Nanobody substitutions against a bacterial TfoX/Sxy family protein

The starting design is a 123-residue nanobody (VHH) that the modelling cannot place reliably on its target, a bacterial TfoX/Sxy family protein. All structures and binding outcomes here are computed predictions, and none has been checked by experiment.

Target sequence: MTTSSFVEFILDQLDGLPDVVSKRMFGGHGLYAGGVFIGIFADGLLYLKTDTTTRQPYIEAGMGPFQFQEKTLKNYYQVPVDVLEDTDTLKSWAQQSIKVAQAG

Starting nanobody: EVQLVESGGGVVQPGGSLRLSCAASGFTLGDYSVYWYRQAAGIERELIASIYFEGLTVYVDSVKGRFTISRDNSENTMYLQMNSLRAEDTGLYYCAADLVIYSRGRVEKYEYWGQGTLVTVSS

Folding the sequences together gives this model.
Amino acid sequence: MTTSSFVEFILDQLDGLPDVVSKRMFGGHGLYAGGVFIGIFADGLLYLKTDTTTRQPYIEAGMGPFQFQEKTLKNYYQVPVDVLEDTDTLKSWAQQSIKVAQAG
Amino acid sequence: EVQLVESGGGVVQPGGSLRLSCAASGFTLGDYSVYWYRQAAGIERELIASIYFEGLTVYVDSVKGRFTISRDNSENTMYLQMNSLRAEDTGLYYCAADLVIYSRGRVEKYEYWGQGTLVTVSS
């Protein structure tokens, strides 16, 4: 399984959200929807943008924030595999991330 | 007309510092992933520093802690601050920018390179 195959899978899962695109970066990909940045693809995982009001379900699923080297991006939490495989839930979480990105 | 133009290269003693600039024209640099590469004589071009979305930076181990990549979107310019320079840092330094957009049924690819600026670290 390649990183681009995972990105394509997630783009298909998010079909119906506005203007969903991924922008390739060295070593990873950024996820955009509705013209705003909402997530990060890294190491075969997806992280979605959160705030204090949307983050708890990620924490309850045992997921943590995106870490890169010694840095932590506290607003981006890993999406658990069962959510990745549940199209309705994934779309709902991504829609929350769009609202978080637009508010801030 | 699209261009990337590097500047700031020169001759410096070991332990010294240089700041390289890469000015973009004809496109908005902030929309792109941006990179610094270097090439020493007889060696393949090496990626040494990059900026991703959200300001994330990546460095190769040989420059980590000594070099800092940055971007000023208001000036459409990126920089490489090089400190504690060593003889092995000598080479041509290139800036590059790329953007690959994946959407359903479409892939758009854009890639631009500068011509390079020479850095010589001489004892």

Residues are numbered sequentially along each chain, not by an antibody scheme. Each step makes substitutions in the best nanobody so far, called the reference, and is judged against it.

Step 1 is Y52F in CDR2, where the unsettled starting pose gives the tyrosine no assignable contacts. Bottom line on Y52F: improved predicted binding, and a new reference. The nanobody now takes a defined position, with F52 against target M25, F26 and F68. These nonpolar neighbours probably suit a ring that has no hydroxyl to bury.

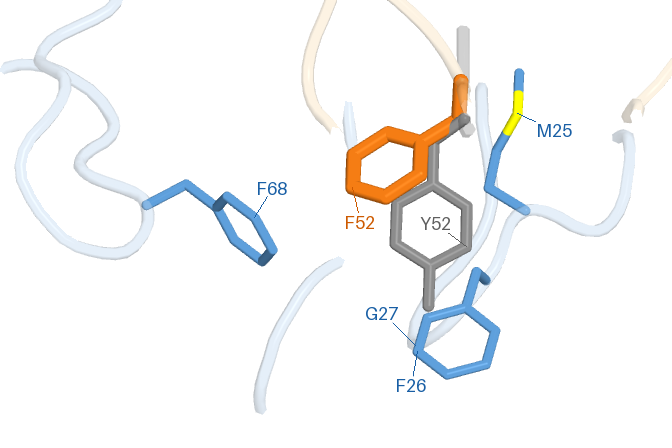
Y52F beside target M25, F26, G27 and F68, with the old side chain gray, the new one orange and target residues blue. These views use one predicted model apiece and draw its polar contacts as dashes; a bond that most other predictions lack is treated as absent in the text.

Step 2, F53P, replaces a CDR2 ring that rests on target M25, F37, I40 and F66. The F53P change is predicted to hurt binding, so F53 stays. The variant has no dependable pose. Proline likely cannot cover this hydrophobic patch, and it may also distort the loop.

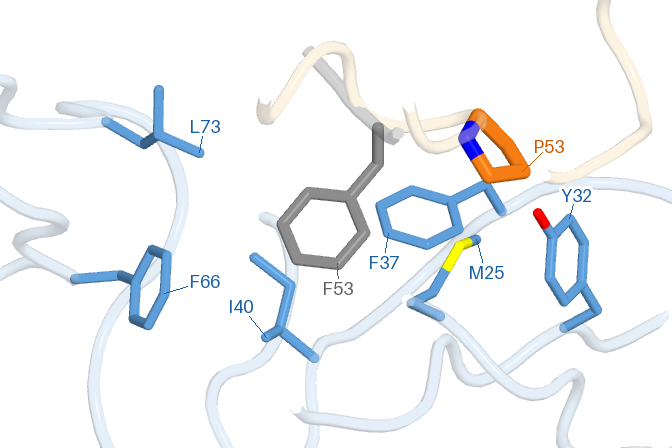
F53P laid onto the earlier design's pose, with target M25, F37, I40 and F66.

Step 3 is D98G in CDR3, where the aspartate forms a salt bridge with target R24. D98G on the target: probable impairment in the model, and it is dropped. No clear docking position remains. Removing the side chain altogether may leave a gap or loosen CDR3, so the lost charge need not be the cause.

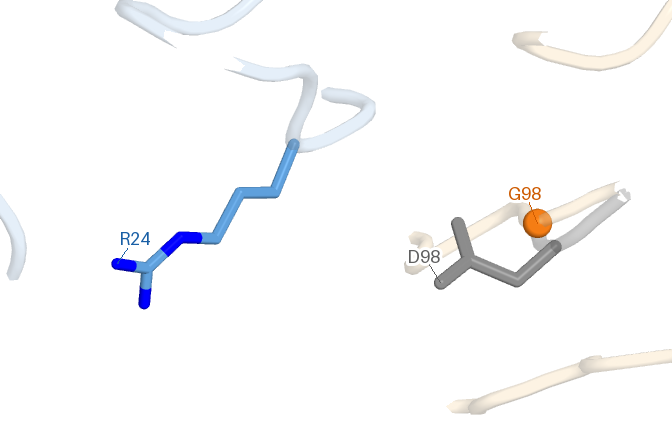
D98G next to target R24.

Step 4, E54F, changes a CDR2 glutamate that lies against target L73 and Y76 and hydrogen-bonds to the latter. Bottom line on E54F: far poorer predicted binding, and E54 is retained. The nanobody can no longer be placed with confidence. Phenylalanine cannot make that hydrogen bond, and its bulk may fit badly here.

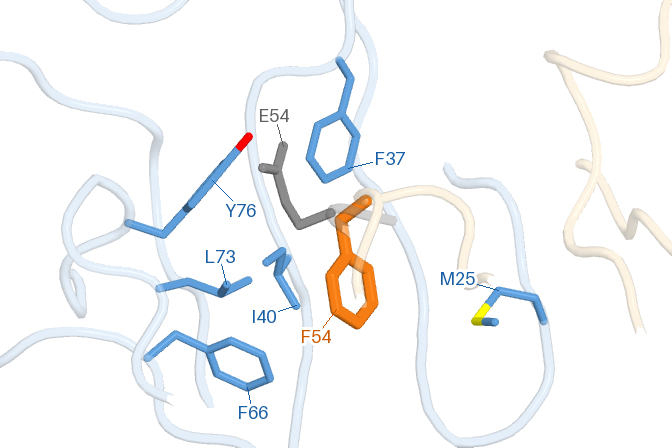
E54F among target F37, F66, L73 and Y76.

Step 5 is D31G/S33D in CDR1. Binder D31 only grazes target K23, while S33 makes slight contact with target R24 and M25. The D31G/S33D change is expected to hurt binding and is not kept. The pose becomes uncertain. A carboxylate near target M25 or a more flexible loop could be responsible, but the two effects cannot be separated.

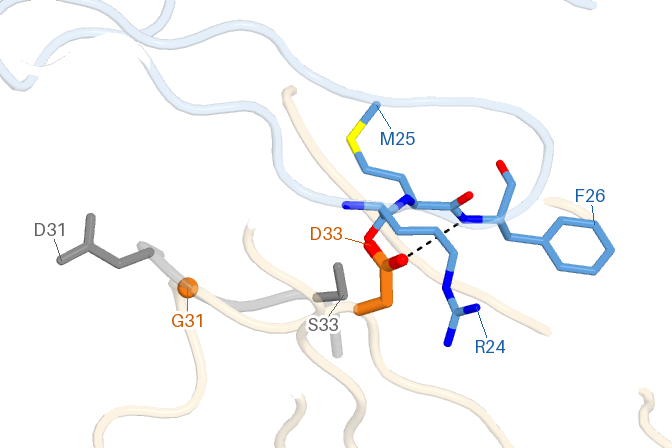
D31G/S33D with target R24, M25 and F26.

Step 6, L99E, alters a CDR3 leucine that leans on target K23. L99E on the target: a predicted impairment, leaving the reference unchanged. No reliable complex emerges. Although glutamate could in principle pair with lysine, the leucine probably uses the lysine's hydrocarbon stem, which a nonpolar side chain matches better.

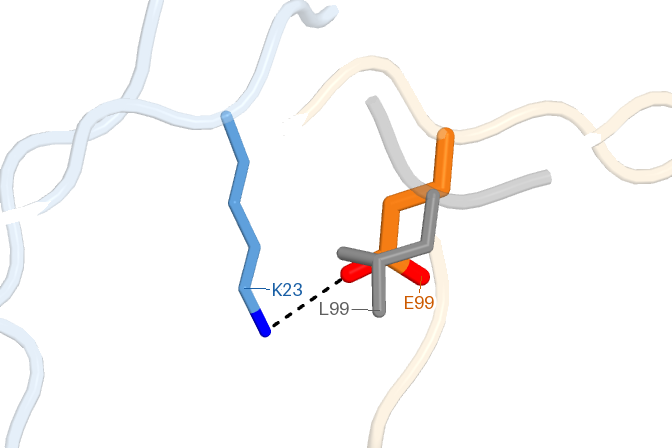
L99E beside target K23.

Step 7 is S33G/I101V. Binder S33 brushes target R24 and M25, and I101 in CDR3 sits against target V21. Bottom line on S33G/I101V: improved computed binding, and both are carried forward. G33 just reaches target M25, while V101 contacts target V21 and K23. Binder F52 trades target F26 for G28, F53 gains target G30, and the salt bridge from D98 to target R24 disappears. Smaller side chains may let CDR2 settle closer to the target backbone, though neither substitution can be credited alone.

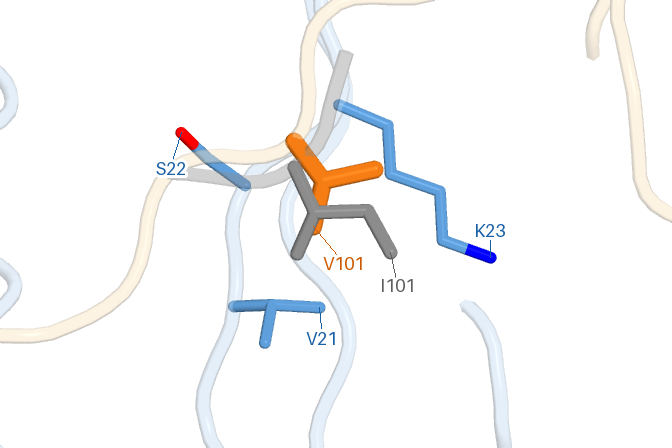
I101V with target V21, S22 and K23.

Step 8 is G33A/L56M. Binder G33 has only a glancing contact with target M25, and L56 in CDR2 lies on target F68 and L73. The G33A/L56M change hurts modelled binding, so neither is adopted. A33 presses on target M25, and M56 adds target F66. However, binder F52 shifts from target G27 and G28 to F26, and F53 loses target H29. The added methyl group may nudge CDR2 off that stretch, although the methionine could also contribute.

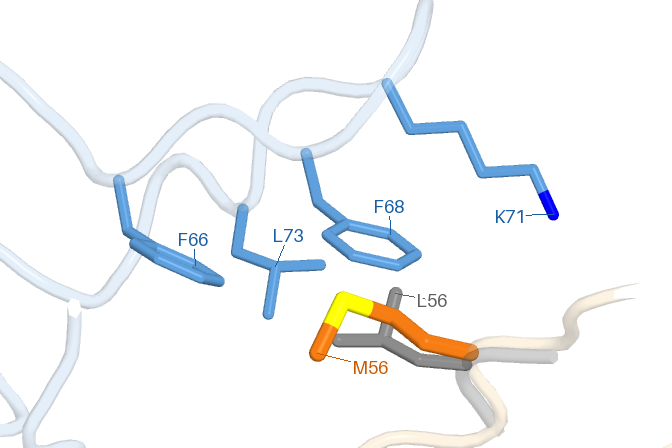
L56M among target F66, F68, K71 and L73.

Step 9 makes the single substitution G33L at the same glycine bordering target M25. G33L on the target: a large predicted impairment, and the glycine stays. The model finds no trustworthy pose, which suggests that the reference arrangement has too little room for leucine.

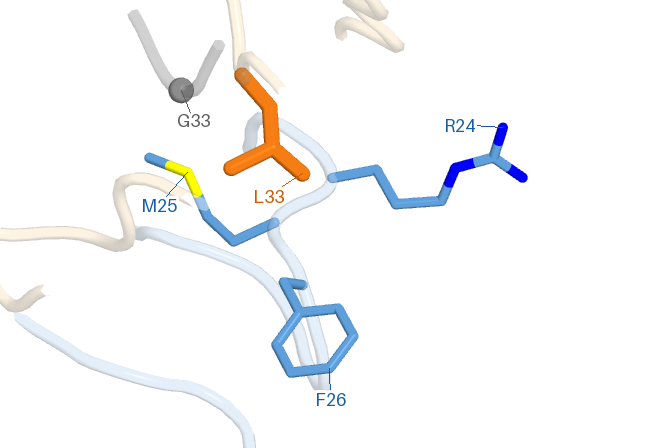
G33L beside target R24, M25 and F26.

Step 10 is G33L/V100A. Binder G33 skims target M25, while V100 in CDR3 rests on target R24 and shares a backbone hydrogen bond with it. Bottom line on G33L/V100A: far poorer predicted binding, and the pair is discarded. A100 keeps both interactions, and L33 meets target M25 and F26. Binder D98 regains its salt bridge to target R24, but binder K109 brings a like charge near that arginine. Binder F52 loses target G27, and both F52 and F53 lose target G28, again suggesting that bulk at position 33 displaces CDR2.

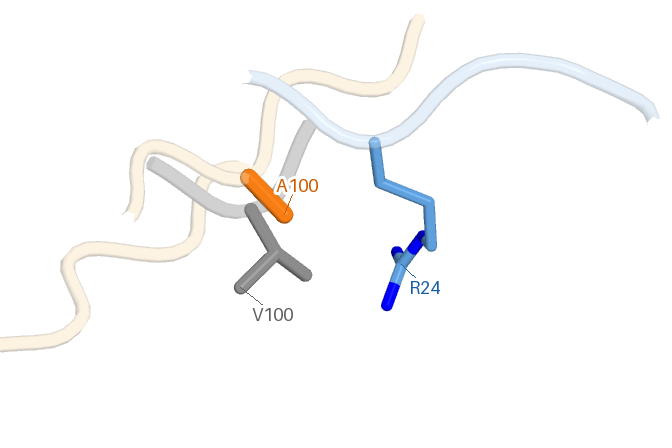
V100A next to target R24.

Step 11, F53W, swaps the ring that now covers target M25, G28, H29, G30, F37 and I40. The F53W change is roughly neutral for predicted binding, and the reference keeps F53. W53 holds most of these contacts, exchanging target G30 for F66, while binder F52 loses target G28. The patch appears to accept either aromatic, with gains and losses about cancelling.

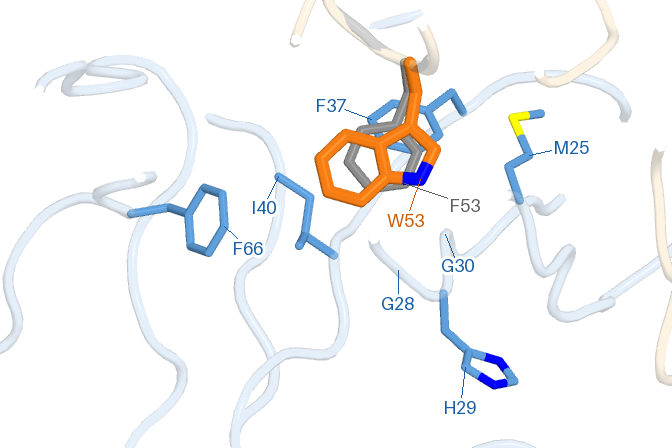
F53W with target M25, G28, H29, G30, F37, I40 and F66.

Step 12 is S50D/D98Y. Binder S50 in CDR2 hardly reaches target F26, and D98 now has only faint contact with target M25 and F26. S50D/D98Y on the target: a large predicted improvement, making this the reference. D50 hydrogen-bonds to the backbone of target G27, and Y98 lies against target M25 and F26, while framework L47 loses its contact with target F26. Two marginal contacts become substantial ones, which plausibly explains the gain, but the share due to each is unknown.

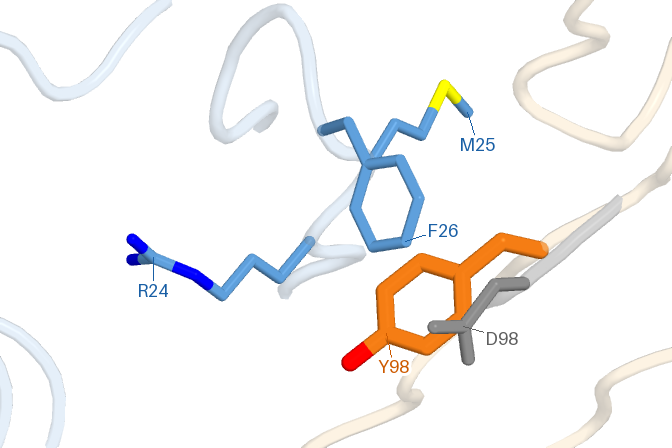
D98Y beside target R24, M25 and F26.

Step 13 is Y35F/E54T. Binder Y35 in CDR1 contacts target F26 and hydrogen-bonds to its backbone. Binder E54 sits against target F37 and Y76, with a hydrogen bond to the tyrosine. Bottom line on Y35F/E54T: far poorer computed binding, so the reference stands. The pose is no longer well defined. Both substitutions alter hydrogen-bonding groups. Step 4 makes loss of the glutamate a plausible cause, though this pair does not isolate it.

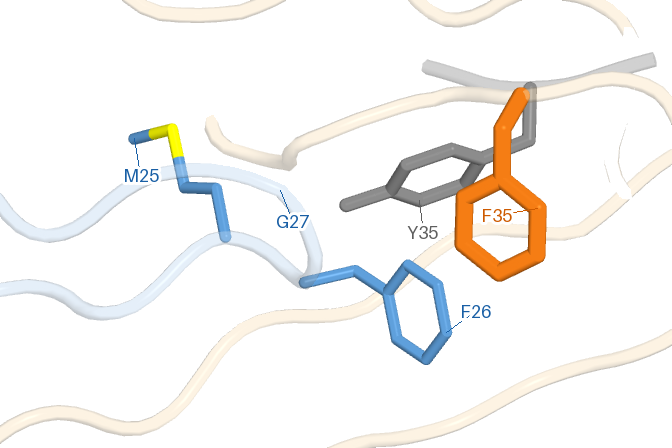
Y35F with target M25, F26 and G27.

Step 14, Y32L, replaces a tyrosine in the nanobody's CDR1 that lightly touches target M25. The Y32L change is predicted to hurt binding and is set aside. L32 makes no consistent target contact, binder Y98 loses target M25, and binder L47 regains target F26. The effect may be indirect, with the ring at position 32 helping to hold Y98 in place.

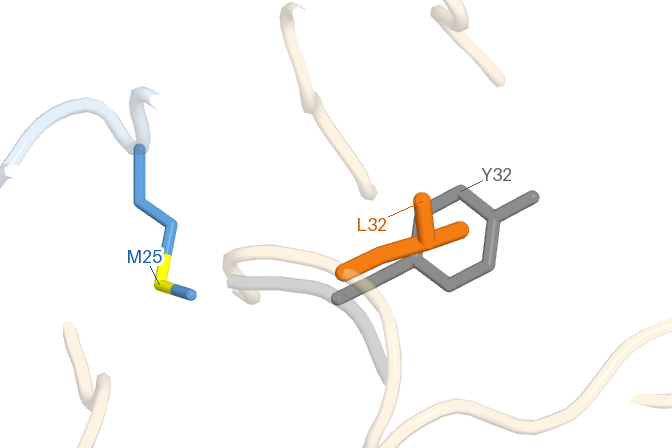
Y32L near target M25.

Step 15 is Y35L, at the tyrosine that both contacts target F26 and bonds to its backbone. Y35L on the target: probable improvement in the model, and it joins the reference. L35 keeps the contact without the hydrogen bond, and binder L47 returns to target F26. Better nonpolar packing around that ring likely outweighs the lost bond. This also points towards E54T as the main problem in step 13.

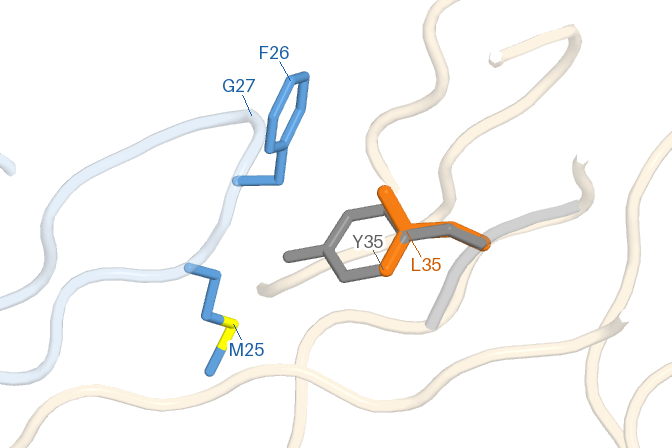
Y35L beside target M25, F26 and G27.

Step 16, L99D, changes the leucine that now lies across target K23 and M25. Bottom line on L99D: far poorer predicted binding, and L99 remains. No convincing pose is found. As with glutamate in step 6, an acid seems a poor replacement for hydrophobic contact here, despite the neighbouring lysine.

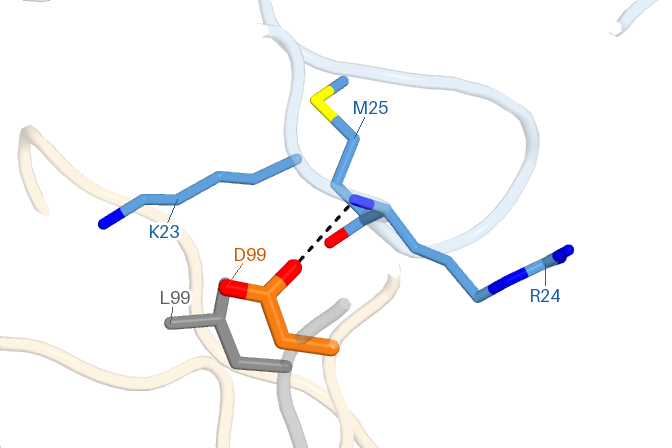
L99D with target K23, R24 and M25.

The best design overall is the one from step 15, carrying S33G/Y35L/S50D/Y52F/D98Y/I101V. It is predicted to bind far better than the start, and its interface is modelled with confidence.

Final nanobody: EVQLVESGGGVVQPGGSLRLSCAASGFTLGDYGVLWYRQAAGIERELIADIFFEGLTVYVDSVKGRFTISRDNSENTMYLQMNSLRAEDTGLYYCAAYLVVYSRGRVEKYEYWGQGTLVTVSS

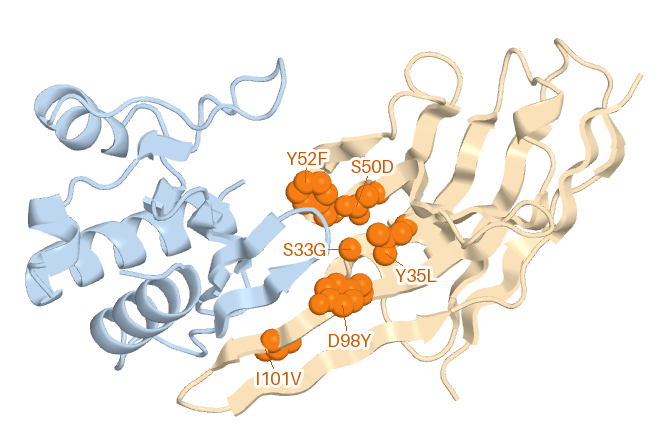
The whole final complex, with the target pale blue, the binder pale orange and side chains that differ from the start as orange spheres.

The predictions favor a binder that surrounds target M25 and F26 with nonpolar and aromatic side chains. Binder L35, L47 and Y98 gather around target F26, while F52, F53, Y98 and L99 cover target M25. Position 52 prefers phenylalanine to tyrosine, and position 53 accepts phenylalanine or tryptophan against target F37 and I40. Binder L56 and V58 extend this surface to target F68, and V101 reaches target V21.

The favored polar contacts run mostly to the target's backbone. Binder D50 bonds to target G27, and the main chain of binder V100 and Y102 pairs with target R24 and S22, respectively. Binder E54 adds a hydrogen bond to target Y76 and is best left as glutamate, whereas the salt bridge to target R24 and the hydrogen bond from binder position 35 appear dispensable.

The predictions also favor glycine at binder position 33 and tyrosine at 32. They argue against bulk at 33, proline at 53, glycine at 98 and acidic side chains at 99.